# Designing a minibinder against a type I restriction enzyme R protein domain

The target is a bacterial type I restriction enzyme R protein N-terminal domain-containing protein.

Target sequence: MNSVEEKLIDFITGQKVVDTTDERVRQVIERFLIKEKGYLKDDIEIDRGFDIVIDEKINRAKVDLVISVDAVRNLFLNGVEGKRFMLIKCSRGSLSSWEREVLSCARIFDIYTIPFAVITDGKDAEILDSVTGKVIGHGLGEIPSRHDAVEAIKRIEFKGLSEDKREKEKRVFLAFESIKSEECGFHTL

Starting minibinder: SVIEELAPLLAELLRSGEEERREILRQLLQILVKAIDDNDDDDDDDDDDTDVFYDYYRLLQRLINR

Computed backbone of the complex, before any changes:
Amino acid sequence: MNSVEEKLIDFITGQKVVDTTDERVRQVIERFLIKEKGYLKDDIEIDRGFDIVIDEKINRAKVDLVISVDAVRNLFLNGVEGKRFMLIKCSRGSLSSWEREVLSCARIFDIYTIPFAVITDGKDAEILDSVTGKVIGHGLGEIPSRHDAVEAIKRIEFKGLSEDKREKEKRVFLAFESIKSEECGFHTL
Amino acid sequence: SVIEELAPLLAELLRSGEEERREILRQLLQILVKAIDDNDDDDDDDDDDTDVFYDYYRLLQRLINR
Repeated sequence: MNSVEEKLIDFITGQKVVDTTDERVRQVIERFLIKEKGYLKDDIEIDRGFDIVIDEKINRAKVDLVISVDAVRNLFLNGVEGKRFMLIKCSRGSLSSWEREVLSCARIFDIYTIPFAVITDGKDAEILDSVTGKVIGHGLGEIPSRHDAVEAIKRIEFKGLSEDKREKEKRVFLAFESIKSEECGFHTL
Repeated sequence: SVIEELAPLLAELLRSGEEERREILRQLLQILVKAIDDNDDDDDDDDDDTDVFYDYYRLLQRLINR
């Protein structure tokens, strides 16, 4: 049954979201992060948009989840300051087919490389080291807990890529993003 | 070789449904990007690698859309 008017309620924001398979994965992971991994709702940015500028052209993309730790509340109630240490792509399908795109995303999202990139379908996960590009873990259980993250950031040097390497990563990311659009779609051959 | 890795994926792409095609296309693009990534160690003309990458991507799109 397709419920055209049926909506999910986002576990963290409480807002209505469209009921899609990818959105259901995101809801599973949001609950898992809070209930099993010790994160706080304020640690997590949901459906976060960002701009990619190449040759003065602005491209826009979104990331399912971005997790920060050591957040310091702004005394003026305008925001929370912290270090983004992990981003998560939530999608059904083959995890390995997303590896290079999510790696480029982690390298261009902020001014420094976000150290961990995760791909998950809600049942399984791959955890990547964004600096080396290597898969360093498999399974939801290997997603870093909040305790693990707080300890790890003490040892991490948050560095950005050189301008040239950053430009390459932007072009790689946008090449993968173009696959998602229906304009990139297949016609009968 | 890259060609040997691409050929079976291209054959599968022609038979696949729309969602499977997106997954295969991502795998094909990952193979192409890996070839570029492996050349970064030489520290030769990285700007030229970007143009070659875009040309490969355009070629792949033409093959899929024929």

All structures and binding outcomes here are computed predictions, not laboratory measurements.

## Design 1

The binder receives three changes: L to V at position 29, Y to W at 54 and Y to I at 57. L29 packs against target A175 and F176, Y54 has no steady contact, and Y57 hydrogen-bonds to target S178.

This variant is predicted to bind more tightly than the start and becomes the baseline. V29 retains F176, I57 only grazes A175, and W54 now lies against target R171 and V172. The larger ring plausibly outweighs the lost contacts, though its effect is not isolated.

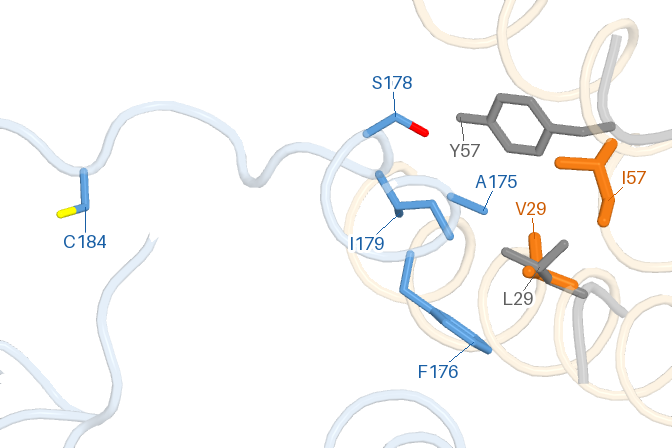
L to V at 29 and Y to I at 57 near target A175, F176 and S178, with old side chains gray, new ones orange and target residues blue. Here and below, any dashes link polar atoms that lie close in one sampled model; some don't hold up in repeat predictions, and the text doesn't count them.

## Design 2

The changes are E to Q at position 19, Q to W at 30 and W to E at 54. E19 forms a salt bridge with target R92, and W54 covers R171 and V172. Q30 hydrogen-bonds to the target backbone at S96, E99 and R100.

The prediction is a large loss for binding, so the baseline stands. No reliable pose emerges. A bulky ring at 30 and the missing ring at 54 are both possible causes.

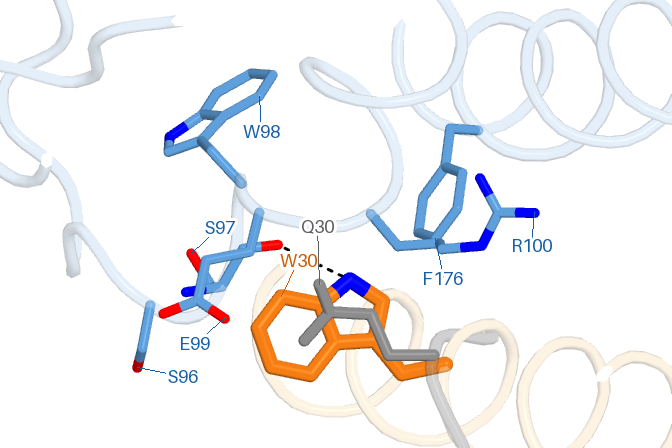
Q to W at 30 beside target S96 through R100 and F176.

## Design 3

Here E changes to V at position 23, I to V at 24, Q to N at 30 and Q to V at 61. E23 hydrogen-bonds to target S94 and S97, Q30 to the backbone around R100, and Q61 to S178. I24 has no steady contact.

Predicted affinity is roughly maintained, and the baseline stays. In a shifted pose, V23 and V24 lack steady contacts, N30 bonds to the S97 backbone and touches F176, and V61 packs on S178. A new salt bridge from binder R26 to target E101 may offset the lost hydrogen bonds.

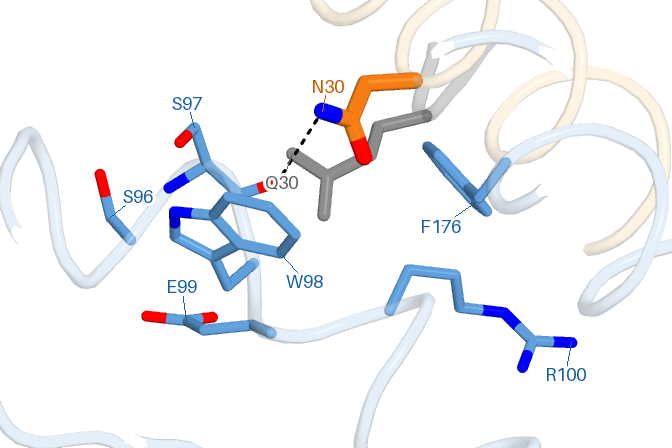
Q to N at 30 near target S97, R100 and F176.

## Design 4

This design changes R to Q at position 22, D to P at 40 and W to F at 54. R22 rests on target I179, D40 pairs with K168, and W54 contacts R171 and V172.

The modelled interaction loses strength against the baseline, which is retained. The pose shifts, with Q22 bonding to the I179 backbone and F54 touching R171, V172 and A175. P40 loses the salt bridge and may also distort its helix, making it a reasonable suspect.

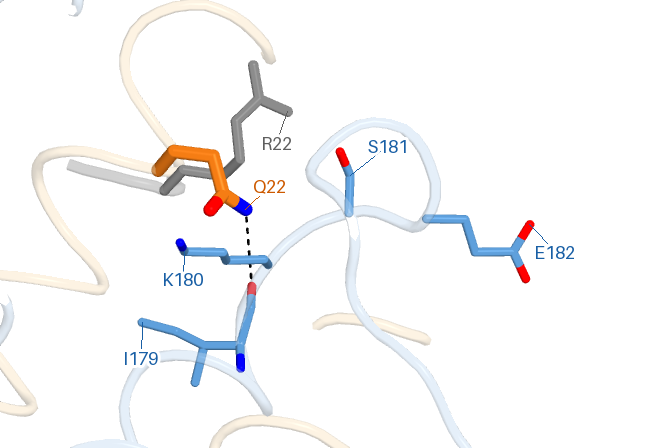
R to Q at 22 beside target I179 through E182.

## Design 5

The changes are V to I at position 29, I to L at 64 and N to G at 65. V29 touches target F176, I64 touches I179, and N65 has no steady partner.

With these applied, binding is expected to stay about flat, and none is kept. I29 reaches A175, F176 and I179, while L64 and G65 make no steady contact and binder R22 leaves I179. Hydrophobic packing seems to be redistributed with little net gain.

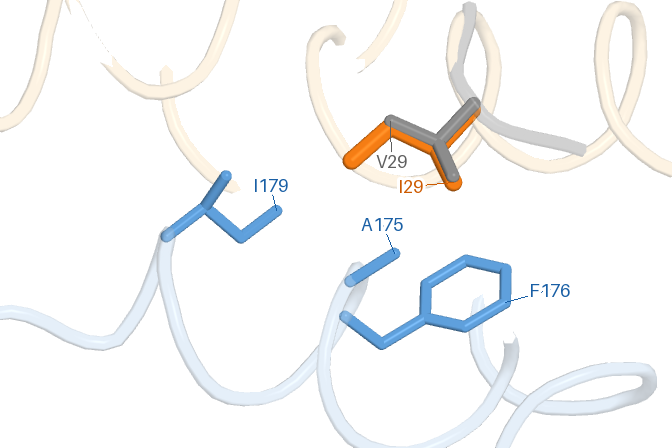
V to I at 29 against target A175, F176 and I179.

## Design 6

R changes to G at position 26, Q to N at 27 and Q to E at 30. R26 hydrogen-bonds to target S97 and packs on W98, Q27 brushes S97, and Q30 bonds to the target backbone.

The combination is a large predicted loss and is discarded. G26 hardly meets the target, N27 still brushes S97, and E30 keeps only packing on R100. Glycine probably leaves a gap, while glutamate cannot donate hydrogen bonds to backbone carbonyls as an amide can.

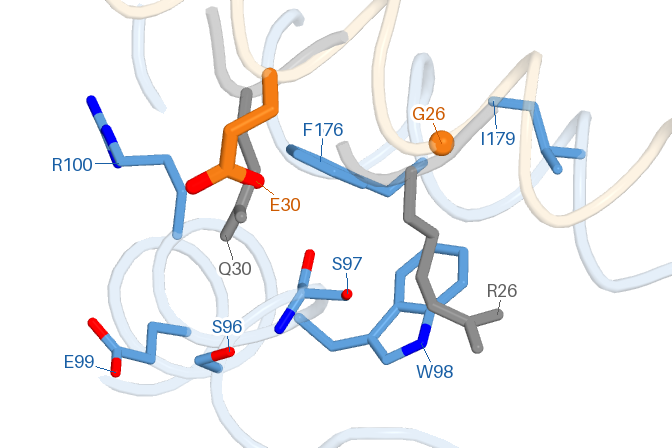
Q to E at 30 and R to G at 26 near target S97, W98, R100 and F176.

## Design 7

The changes are E to M at position 18, E to P at 23, V to F at 33 and Q to R at 61. E18 grazes target E182, E23 bonds to S94 and S97, V33 packs on R100 and V172, and Q61 bonds to S178.

The model suggests much weaker binding, leaving the baseline in place. M18 and P23 make little or no contact, R61 packs on S178, and F33 touches V172, A175 and F176 in a shifted pose. The ring may crowd the interface, or proline may disturb the helix.

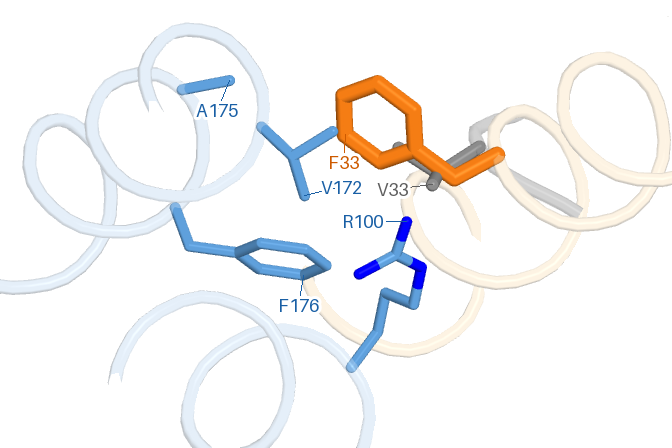
V to F at 33 among target R100, V172, A175 and F176.

## Design 8

Here L changes to A at position 25, D to E at 40 and Q to V at 61. L25 packs on target I179, D40 pairs with K168, and Q61 hydrogen-bonds to S178.

The predicted result is a gain for binding, and this becomes the baseline. A25 and E40 keep their partners, V61 packs on S178, and binder N65 gains a hydrogen bond to the S178 backbone. Smaller side chains at 25 and 61 may permit the accompanying shift in pose, although V61 also appears in design 3 without a net gain.

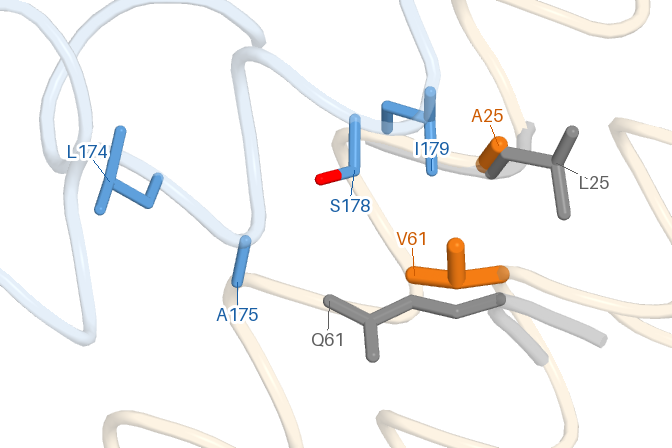
Q to V at 61 and L to A at 25 near target S178 and I179.

## Design 9

The changes are E to S at position 23, A to P at 25, E to D at 40 and D to E at 45. E23 bonds to the target backbone at S94, A25 touches I179, and E40 pairs with K168. D45, in a loop, has no steady contact.

Predicted affinity worsens, so the baseline holds. S23 only skims S94 and S97, P25 and D40 keep their partners, and E45 stays free. Proline within a helix may carry a cost that these contacts do not reveal.

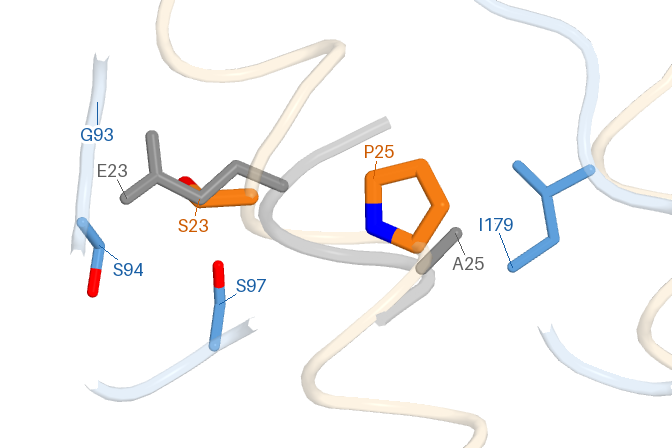
E to S at 23 and A to P at 25 near target S94, S97 and I179.

## Design 10

R changes to K at position 22, Q to F at 30 and D to S at 37. R22 touches target S181, Q30 bonds to the backbone around R100, and D37 forms salt bridges with R100 and K168.

The computed interaction is far weaker than that of the baseline, which remains. The binder has no dependable placement. As in design 2, an aromatic ring replaces the amide at 30, but losing the charge at 37 could matter as much.

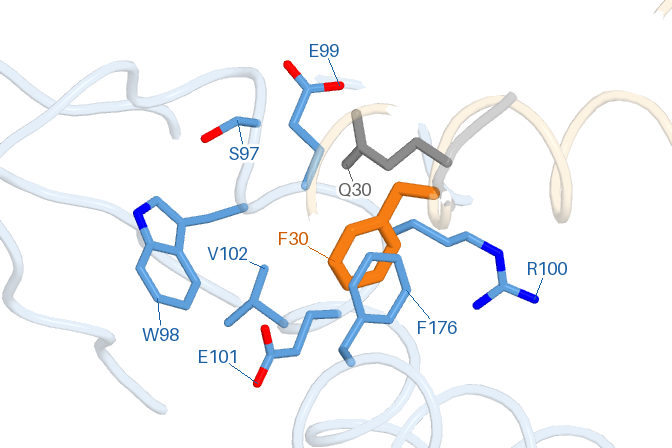
Q to F at 30 near target S97, R100 and F176, with the variant overlaid on the baseline's pose.

## Design 11

The changes are E to R at position 12, E to P at 18, L to M at 28 and Q to N at 30. Only Q30 has steady contacts, bonding to the target backbone and packing on S97, R100 and F176.

Once these are applied, binding is expected to rise, giving a new baseline. N30 bonds to the S97 backbone and touches F176, the other three stay off the target, and binder E23 releases S94. The contacts do not explain the gain, particularly since design 3 includes N30 without improving.

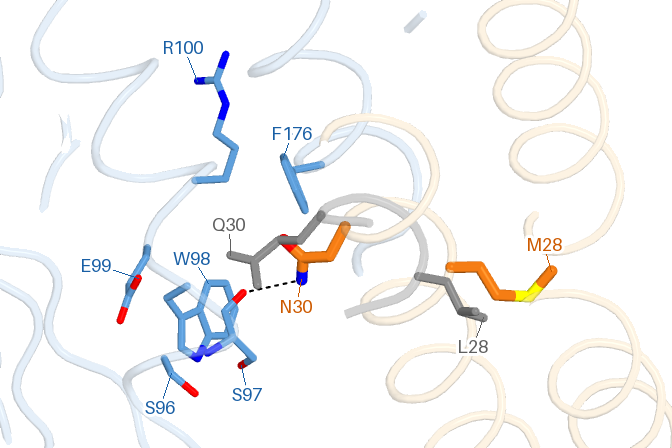
Q to N at 30 and L to M at 28, shown with target S97, R100 and F176.

## Design 12

This design changes A to F at position 25, R to L at 26 and D to Y at 37. A25 touches target I179, and D37 bridges R100 and K168. R26 packs on W98 and F176 and pairs with E101, though it lies near the similarly charged K180.

The set is a large loss for predicted binding and is dropped. F25 scarcely reaches I179, L26 packs on S97, W98, F176 and I179, and Y37 bonds to E169. These contacts apparently cannot replace the salt bridges lost at 26 and 37.

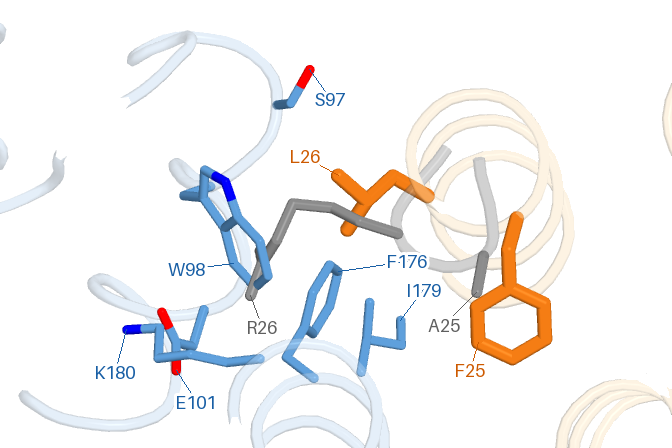
R to L at 26 and A to F at 25 near target W98, E101, F176 and I179.

## Design 13

The changes are R to K at position 26, E to Q at 40 and I to M at 64. R26 pairs with target E101, E40 pairs with K168, and I64 packs on I179.

This variant is predicted to bind about as well as the baseline and does not replace it. K26 bonds to S97 and still covers W98 and F176, Q40 hydrogen-bonds to K168, and M64 retains I179. Similar reach and polarity appear to make up for the missing salt bridges.

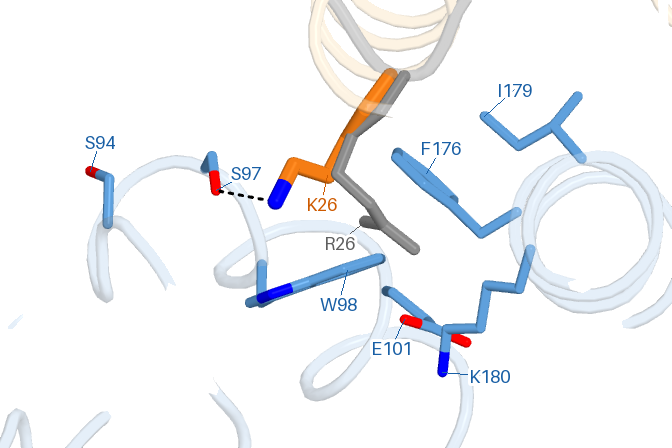
R to K at 26 near target S97, W98, E101 and F176.

## Design 14

R changes to F at position 22, R to Y at 26 and D to V at 37. R22 bonds to the target backbone at K180, R26 pairs with E101, and D37 bridges R100 and K168.

The model points to a large loss, so the baseline is unchanged. The pose shifts, F22 packs on I179 and K180, and Y26 hydrogen-bonds to E101. V37 touches K168 and V172 but cannot form salt bridges, a likely cost even though binder D38 picks up R100.

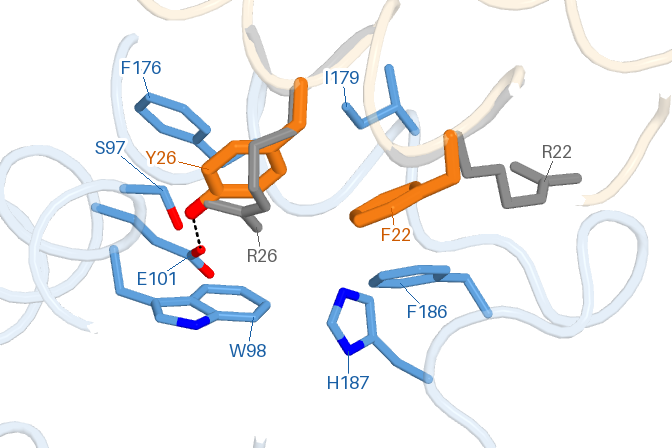
R to Y at 26 and R to F at 22 near target W98, E101, F176 and I179.

## Design 15

The changes are R to Y at position 26, V to L at 33 and N to R at 65. R26 contacts target W98, E101 and F176, V33 packs on R100 and V172, and N65 bonds to the S178 backbone.

Computed affinity holds about level, and the baseline is kept. Y26 packs broadly and bonds to E101, L33 touches V172 and F176, and R65 bonds to the backbone of S178, S181 and C184. Tyrosine's tolerance here suggests that design 14 suffers mainly from its changes at 22 or 37.

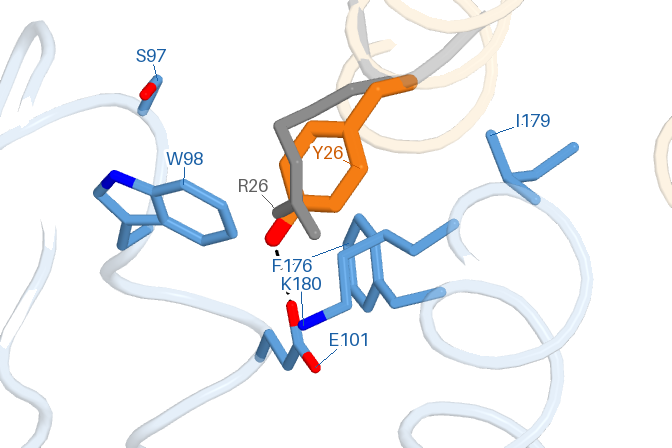
R to Y at 26 among target W98, E101, F176, I179 and K180.

## Design 16

Here R changes to A at position 22, E to N at 40 and W to T at 54. R22 bonds to the target backbone at K180, E40 pairs with K168, and W54 covers R171 and V172.

The predicted interaction loses much of its strength, and the baseline stands. The pose shifts, A22 only brushes I179, and N40 and T54 have no steady contact. Shortening all three probably removes anchors across the interface.

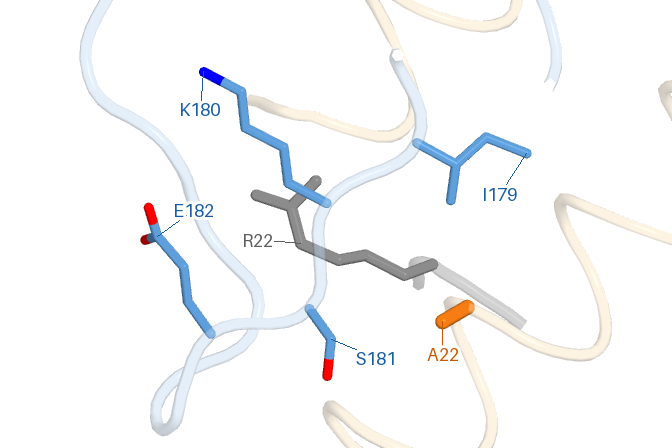
R to A at 22 beside target I179 through E182.

## What the predictions favor

The best overall is design 11, which also carries the changes from designs 1 and 8. It has a confidently modelled interface and is predicted to bind far better than the start.

Final minibinder: SVIEELAPLLARLLRSGPEERREIARQMVNILVKAIDDNEDDDDDDDDDTDVFWDYIRLLVRLINR

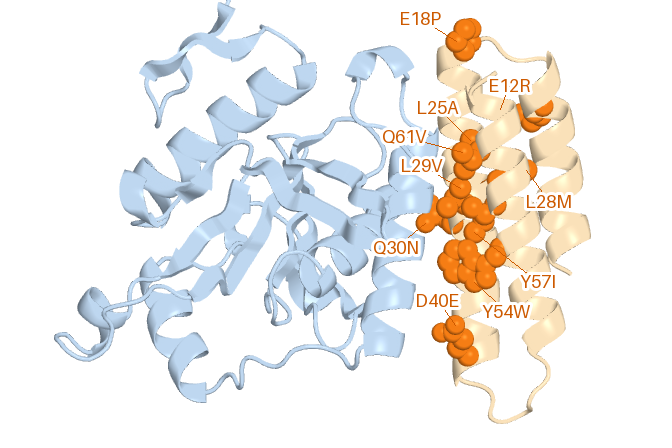
The final complex, with the target pale blue, the binder pale orange and side chains that differ from the start as orange spheres.

Because changes always come in groups, each preference is an inference. The predictions favor modest hydrophobic side chains at binder positions 25, 29, 33, 61 and 64, lining target V172, F176, S178 and I179, with tryptophan at 54 over R171 and V172.

Binder position 26 suits a large side chain with a polar tip, such as arginine, lysine or tyrosine, that covers target W98 and F176 and reaches E101 or S97. Position 30 favors an amide that bonds to the backbone near S97. Aspartate at 37 complements target R100 and K168, and glutamate or glutamine at 40 also reaches K168. R22 and N65 add hydrogen bonds to the target backbone at K180 and S178.

The predictions disfavor aromatic rings at 30 or 33, glycine at 26, loss of the acid at 37, smaller replacements for W54, and proline at 23, 25 or 40.